# Substitutions in a minibinder against a DUF695 domain-containing protein

The target was a DUF695 domain-containing protein from Bacillota.

Target sequence: MGLFGSFKKKPEKKTWMVYQDMLGTKKMSVRVDTQYIDKDYKNTFYIKASYCDSSTDDLPDRAFLESLADLEEKALQEINKTFGDNIVFLGTATFGGGSYIIFASDLDVRWEDYVSSQIDKELIAGIYQNDHMGYYNQVLYPDHVRQAR

Starting binder sequence: MKEFSESDEELLEMAEEAFAEIREEFEGGGDGVIEFDEDITDEQAKLFAKLLIVYILRHFDEDDERIYIDIKASD

Structure prediction before any mutation:
Amino acid sequence: MGLFGSFKKKPEKKTWMVYQDMLGTKKMSVRVDTQYIDKDYKNTFYIKASYCDSSTDDLPDRAFLESLADLEEKALQEINKTFGDNIVFLGTATFGGGSYIIFASDLDVRWEDYVSSQIDKELIAGIYQNDHMGYYNQVLYPDHVRQAR
Amino acid sequence: MKEFSESDEELLEMAEEAFAEIREEFEGGGDGVIEFDEDITDEQAKLFAKLLIVYILRHFDEDDERIYIDIKASD
Repeated sequence: MGLFGSFKKKPEKKTWMVYQDMLGTKKMSVRVDTQYIDKDYKNTFYIKASYCDSSTDDLPDRAFLESLADLEEKALQEINKTFGDNIVFLGTATFGGGSYIIFASDLDVRWEDYVSSQIDKELIAGIYQNDHMGYYNQVLYPDHVRQAR
Repeated sequence: MKEFSESDEELLEMAEEAFAEIREEFEGGGDGVIEFDEDITDEQAKLFAKLLIVYILRHFDEDDERIYIDIKASD
């Protein structure tokens, strides 16, 4: 009862945004946590799950998106168990044959090894070291998306 | 304005209904806001965004449409 509705008595409404846009000629779908717009984390970590080869302009079907939701849930549980609030979830981007689950952290982590051993050895994992929210500001929540509101 | 449900099944129905309302109102694209009547947690907003994007992707699979949907807690 009290937990529903008015989350917001804060001056800023911290919410999620969902959008579909173009990245070049490719359709891109994004979910992004907008609360991080003014935050700075040293590194960006990602996990990639593929639904088609990289040449596709199309987005995945519903079955893949549902399997991605299961993967995301597992990944978030394991990451929280290991790192707690030291790694935060920023959102997801889906385009060009892959879906990317994006995290930020000030930690230096052997991320590919962690993902392979603790989550799923078949997943691609990568790091943008020292990008200081570059991926967030340029891919997940760029200026033109913020202004399209 | 929407009331957030504690049931995952009801959340899925709400996401489908919210998307249908946006599509009907905007006819294939545009800006929308889905605002919940009372406080929702970040986890609840994250879950709803995850469910909502599934419906957006399947219903806007046609070329050339752009859509931007804010999910907001009320007030």

Every structure and outcome here was computed, not measured in an assay.

## Round 1: E38Y and Y68D

E38Y and Y68D in the binder were predicted to weaken binding relative to the parent, the best design so far and here the starting sequence. They replaced an acidic loop residue with an aromatic one and did the reverse in strand 2. Neither design was placed reliably on the target, so contacts could not explain the loss.

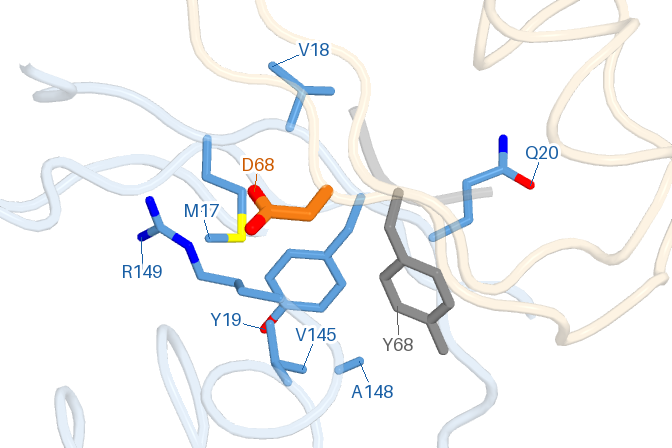
Y68D near target Met17, Tyr19 and Val145, with the old side chain gray, the new one orange and target residues blue. These views use one predicted model apiece and draw its polar contacts as dashes; some don't hold up in repeat predictions, and the text doesn't count them.

## Round 2: E6P and R66A

E6P and R66A left the design about as good a predicted binder as the parent, which was retained. Proline entered helix 1, and strand 2 lost a long, positive side chain. The binding geometry remained uncertain.

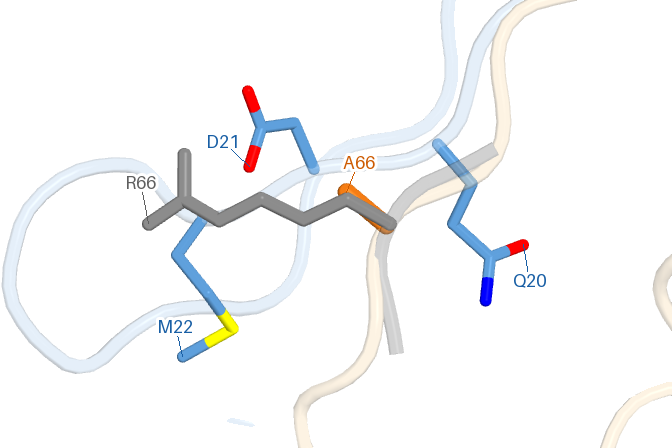
R66A beside target Gln20, Asp21 and Met22.

## Round 3: K50Y and D70T

What K50Y and D70T produced was weaker predicted binding. They removed a positive charge from helix 2 and a negative one from strand 2. With no dependable complex and two simultaneous changes, neither could be singled out.

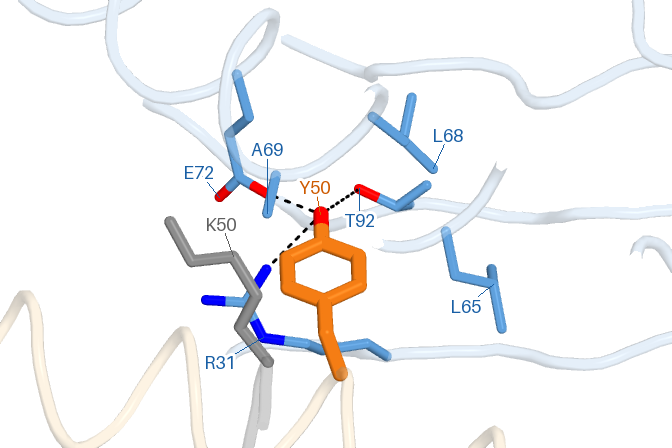
K50Y near target Arg31, Leu65, Ala69 and Glu72.

## Round 4: I69V

The computed consequence of I69V was a loss in binding. Valine kept the branched, strand-friendly shape of isoleucine in strand 2 but was one carbon smaller. Reduced packing was a possible cause, though no trustworthy contacts were available to support it.

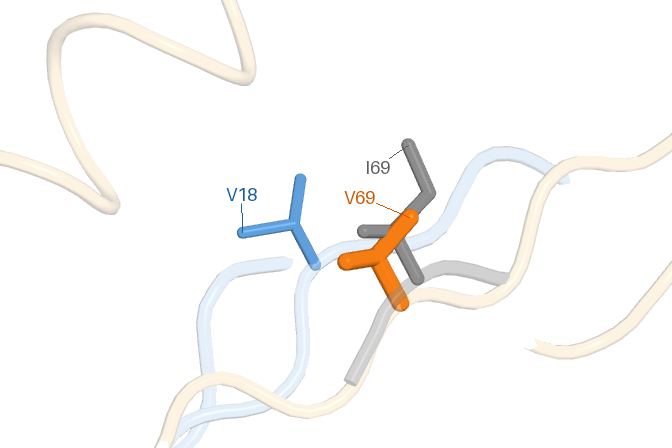
I69V beside target Val18.

## Round 5: E6D and I71S

The variant with E6D and I71S was a weaker predicted binder than the parent. An acidic side chain in helix 1 became shorter, and a hydrophobic one in strand 2 became small and polar. Serine generally suits strands less well than isoleucine, but the unresolved interface left the cause open.

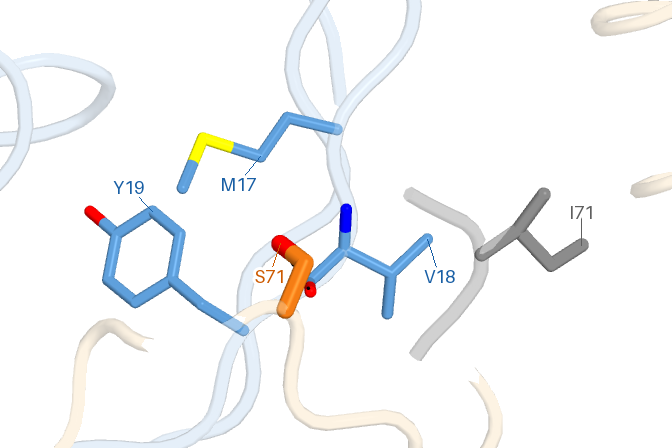
I71S near target Met17, Val18 and Tyr19, with the parent laid onto the new pose.

## Round 6: F4Y and I40E

Set against the parent, the variant with F4Y and I40E was expected to bind less well. Both changes lay in loops, one adding a hydroxyl to a ring and the other replacing a hydrophobic side chain with an acid. Again, no convincing complex emerged.

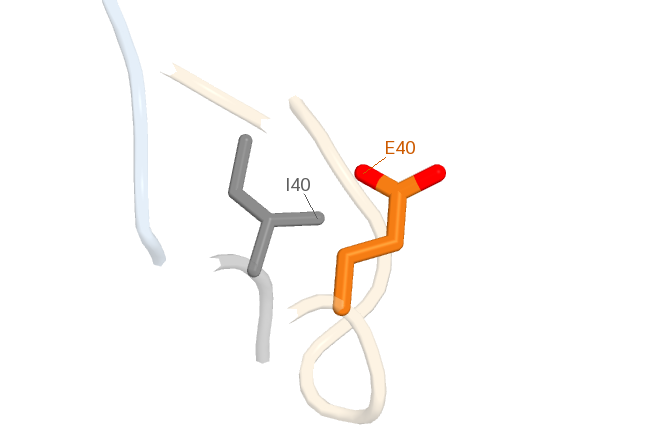
I40E, with the parent laid onto the new pose and no target residue close enough to draw.

## Round 7: S5Y and Q44M

S5Y and Q44M weakened the modelled binding. A loop gained a bulky ring, and helix 2 traded an amide for a nonpolar side chain. The added hydrophobic surface did not settle the binder on any site.

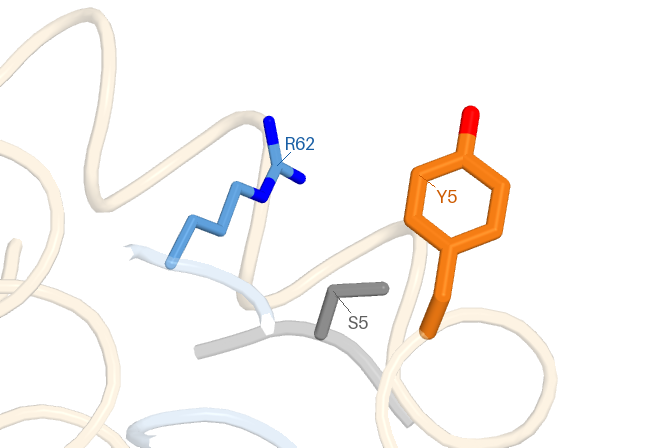
S5Y near target Arg62, with the parent laid onto the new pose.

## Round 8: D37Q and K50Y

D37Q and K50Y left the design a weaker predicted binder, so the starting sequence remained the parent. A loop lost its charge at position 37, helix 2 lost a lysine, and placement stayed uncertain. K50Y had now appeared in two losing pairs, which cast suspicion on it without isolating it.

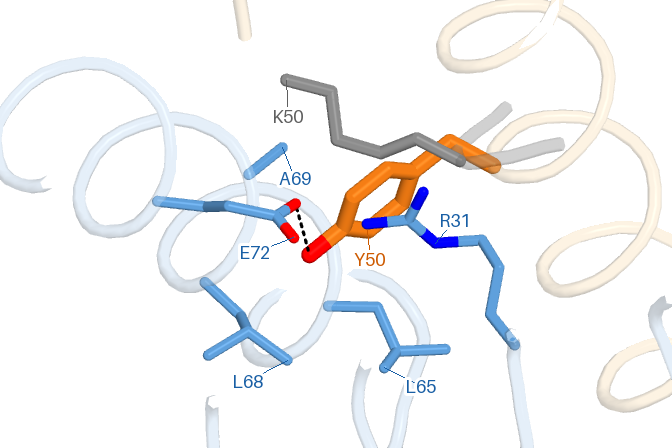
K50Y near target Arg31, Leu65, Leu68, Ala69 and Glu72.

## Round 9: R58E and D70K

What R58E and D70K produced was far tighter predicted binding, and this variant became the parent. For the first time, the binder took a well-defined position. Its Glu58, in helix 2, lay against target Arg62 and formed a salt bridge with it, while its Lys70, in strand 2, rested on target Met17.

The original Arg58 would plausibly have repelled target Arg62 in this arrangement, so reversing the charge may have turned repulsion into attraction. Because both reversals came together, the gain belonged to the pair.

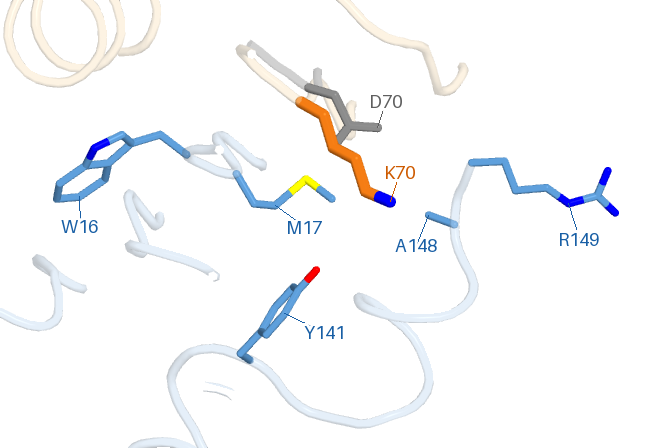
D70K near target Trp16, Met17, Tyr141 and Ala148.

## Round 10: K70F

The computed consequence of K70F was a large loss in binding. The parent's Lys70 had contacted target Met17, but with phenylalanine the binder no longer had a reliable placement.

This single substitution showed that position 70 mattered. A flexible, positive side chain may have suited it better than a rigid ring, although the methionine contact alone did not explain that preference.

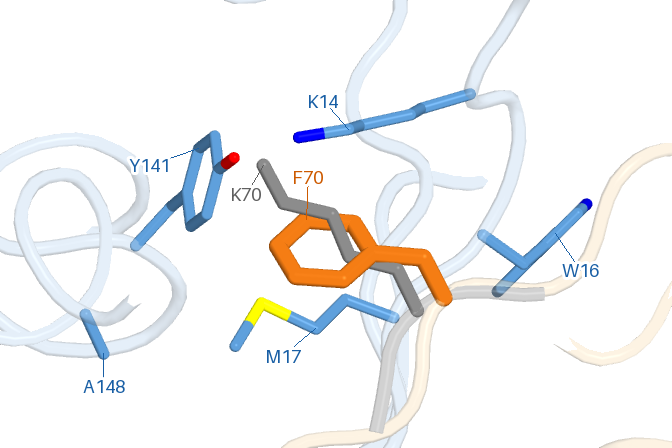
K70F near target Trp16, Met17, Tyr141 and Ala148.

## Round 11: M1Q and I56Y

The variant with M1Q and I56Y was a far weaker predicted binder than the parent. Binder Met1, in the terminal loop, had made no consistent target contact, whereas Ile56 in helix 2 had sat against target Gln20. Afterwards the whole complex was uncertain. Crowding by the larger tyrosine was a reasonable inference, though M1Q could not be excluded.

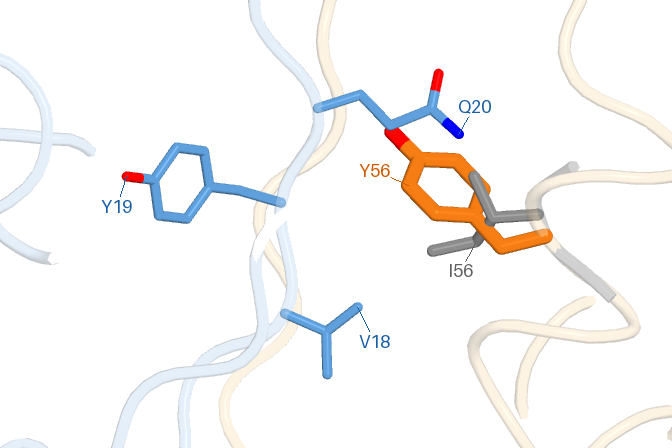
I56Y beside target Val18, Tyr19 and Gln20.

## Round 12: A45L

The A45L variant, set against the parent, was a stronger predicted binder and was carried forward. In helix 2, Ala45 had only grazed target Trp16, while the longer leucine packed against target Lys14.

Elsewhere, binder Ile40 gained a backbone hydrogen bond to target Lys14, and binder Ile71 met target Trp16. The binder gave up a salt bridge from Glu35 to target Lys13, a hydrogen bond from Asp42 to target Trp16, and packing from Leu57 to target Asp61. A closer fit around target Lys14 and Trp16 apparently outweighed those losses.

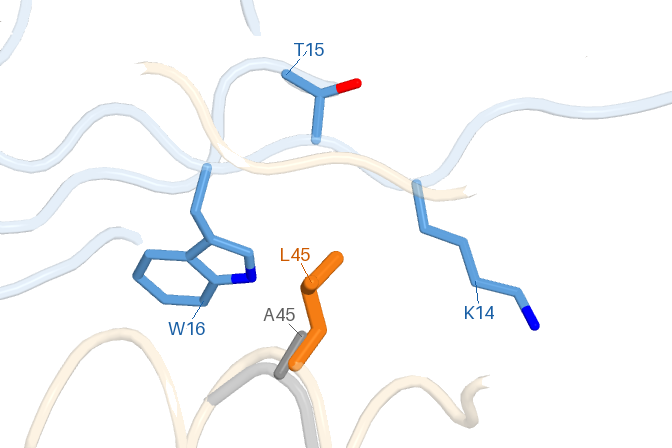
A45L beside target Lys14, Thr15 and Trp16.

## Round 13: L45V and K72R

L45V and K72R in the binder weakened predicted binding. Val45 contacted target Trp16 where leucine had contacted target Lys14, and binder Ile71 lost its packing against that tryptophan. In strand 2, Arg72 lay against target Thr15 as lysine had.

Valine, shorter and less suited to a helix than leucine, seemed the likelier cause, but the substitutions were not tested separately.

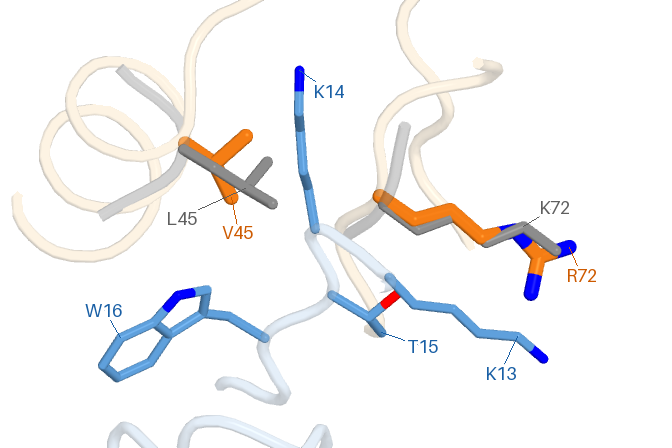
L45V and K72R near target Lys13, Lys14, Thr15 and Trp16.

## Round 14: F36Y

F36Y left the design a far weaker predicted binder. Phe36, in strand 1, had no persistent contact with the target, yet adding a hydroxyl cost the binder its defined position. The contacts did not explain this, though the polar group might have disturbed the binder's own packing.

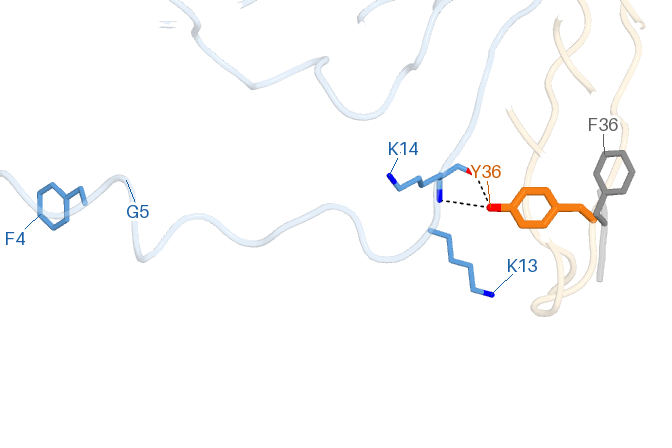
F36Y near target Phe4, Gly5, Lys13 and Lys14.

## Round 15: K46R and I53A

What K46R and I53A produced was tighter predicted binding, and both helix 2 substitutions passed into the parent. Arg46 kept lysine's contacts with target Trp16 and Phe89, reached target Leu76, and formed salt bridges with target Glu72 and Glu73. Its broad, positive guanidinium group appeared well matched to those neighboring acids.

Ala53 still touched target Arg31 but lost isoleucine's contacts with target Val18 and Ser29. Meanwhile, binder Ala49 met target Trp16, and binder Lys50 gained a salt bridge to target Glu73 and a hydrogen bond to the backbone of target Ala69. The smaller residue at 53 may have let the helix settle closer, but neither change could be credited alone.

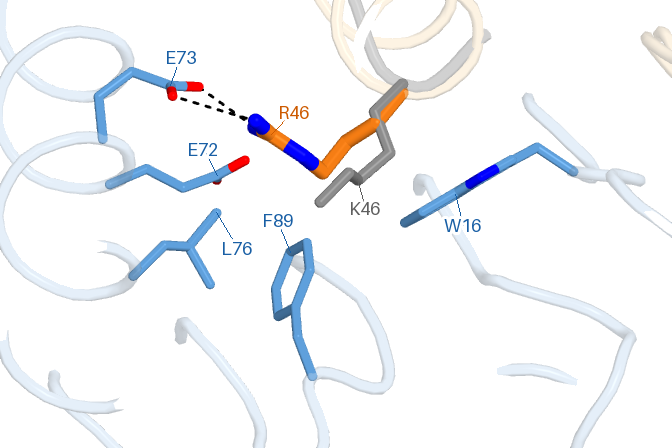
K46R among target Trp16, Glu72, Glu73, Leu76 and Phe89.

## Round 16: F60Y and I71V

The computed consequence of F60Y and I71V was a loss in binding, so the parent stood. In a binder loop, Phe60 had made a backbone hydrogen bond to target Gln20, whereas Tyr60 only brushed target Gln20 and Lys27.

In strand 2, Val71 kept the backbone pairing with target Trp16 but lost the packing against it, and binder Ala73 stopped packing against target Lys14. Either substitution, or both, could have loosened the interface.

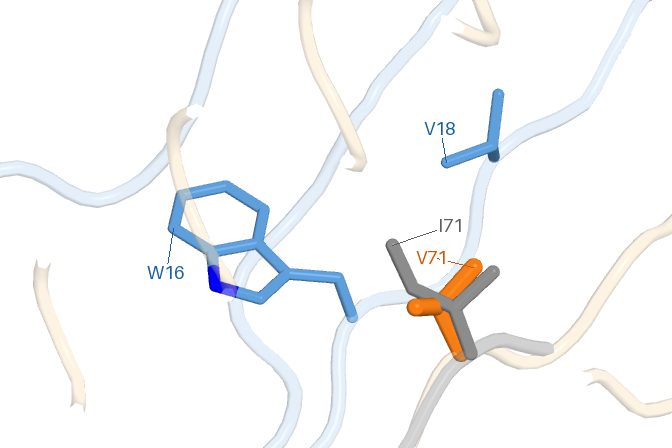
I71V beside target Trp16 and Val18.

## The best design and what the predictions favored

The best design came from round 15 and carried A45L, K46R, I53A, R58E and D70K. It had a confidently modelled interface and was predicted to bind far better than the start.

Final binder sequence: MKEFSESDEELLEMAEEAFAEIREEFEGGGDGVIEFDEDITDEQLRLFAKLLAVYILEHFDEDDERIYIKIKASD

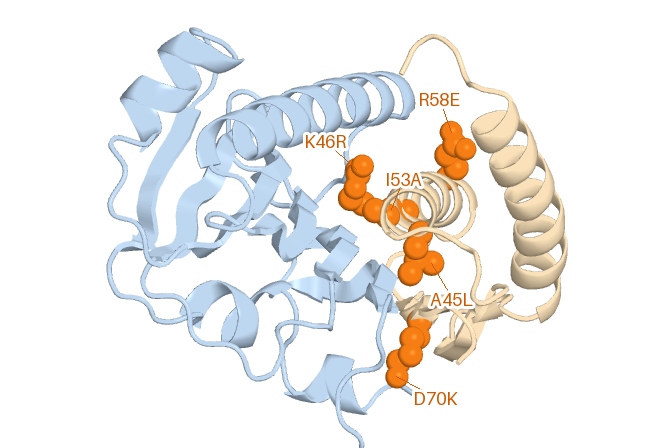
The final complex, with the target pale blue, the binder pale orange and side chains that differ from the start as orange spheres.

The predictions favored a binder that paired one strand with the target and laid a helix alongside. Binder Ile67, Ile69, Ile71 and Ala73 made backbone hydrogen bonds with target Gln20, Val18, Trp16 and Lys14, respectively, while binder Arg66 and Tyr68 engaged target Asp21. On this strand, the preferred side chains included lysine at 70, against target Met17, and isoleucine at 71, long enough to reach target Trp16.

Along the helix, the favored combination was leucine at 45 against target Lys14 and Trp16, a small residue at 53, and isoleucine at 56. Charges complemented the target: binder Arg46 and Lys50 faced the patch formed by target Glu72 and Glu73, and binder Glu58 faced target Arg62.

The clearest things to avoid were phenylalanine at binder position 70 and tyrosine at 36, followed by valine at 69, tested only before the complex was well defined. Shorter side chains at 45 or 71 and tyrosine at 50, 56 or 60 were also disfavored, although that evidence came only from paired substitutions.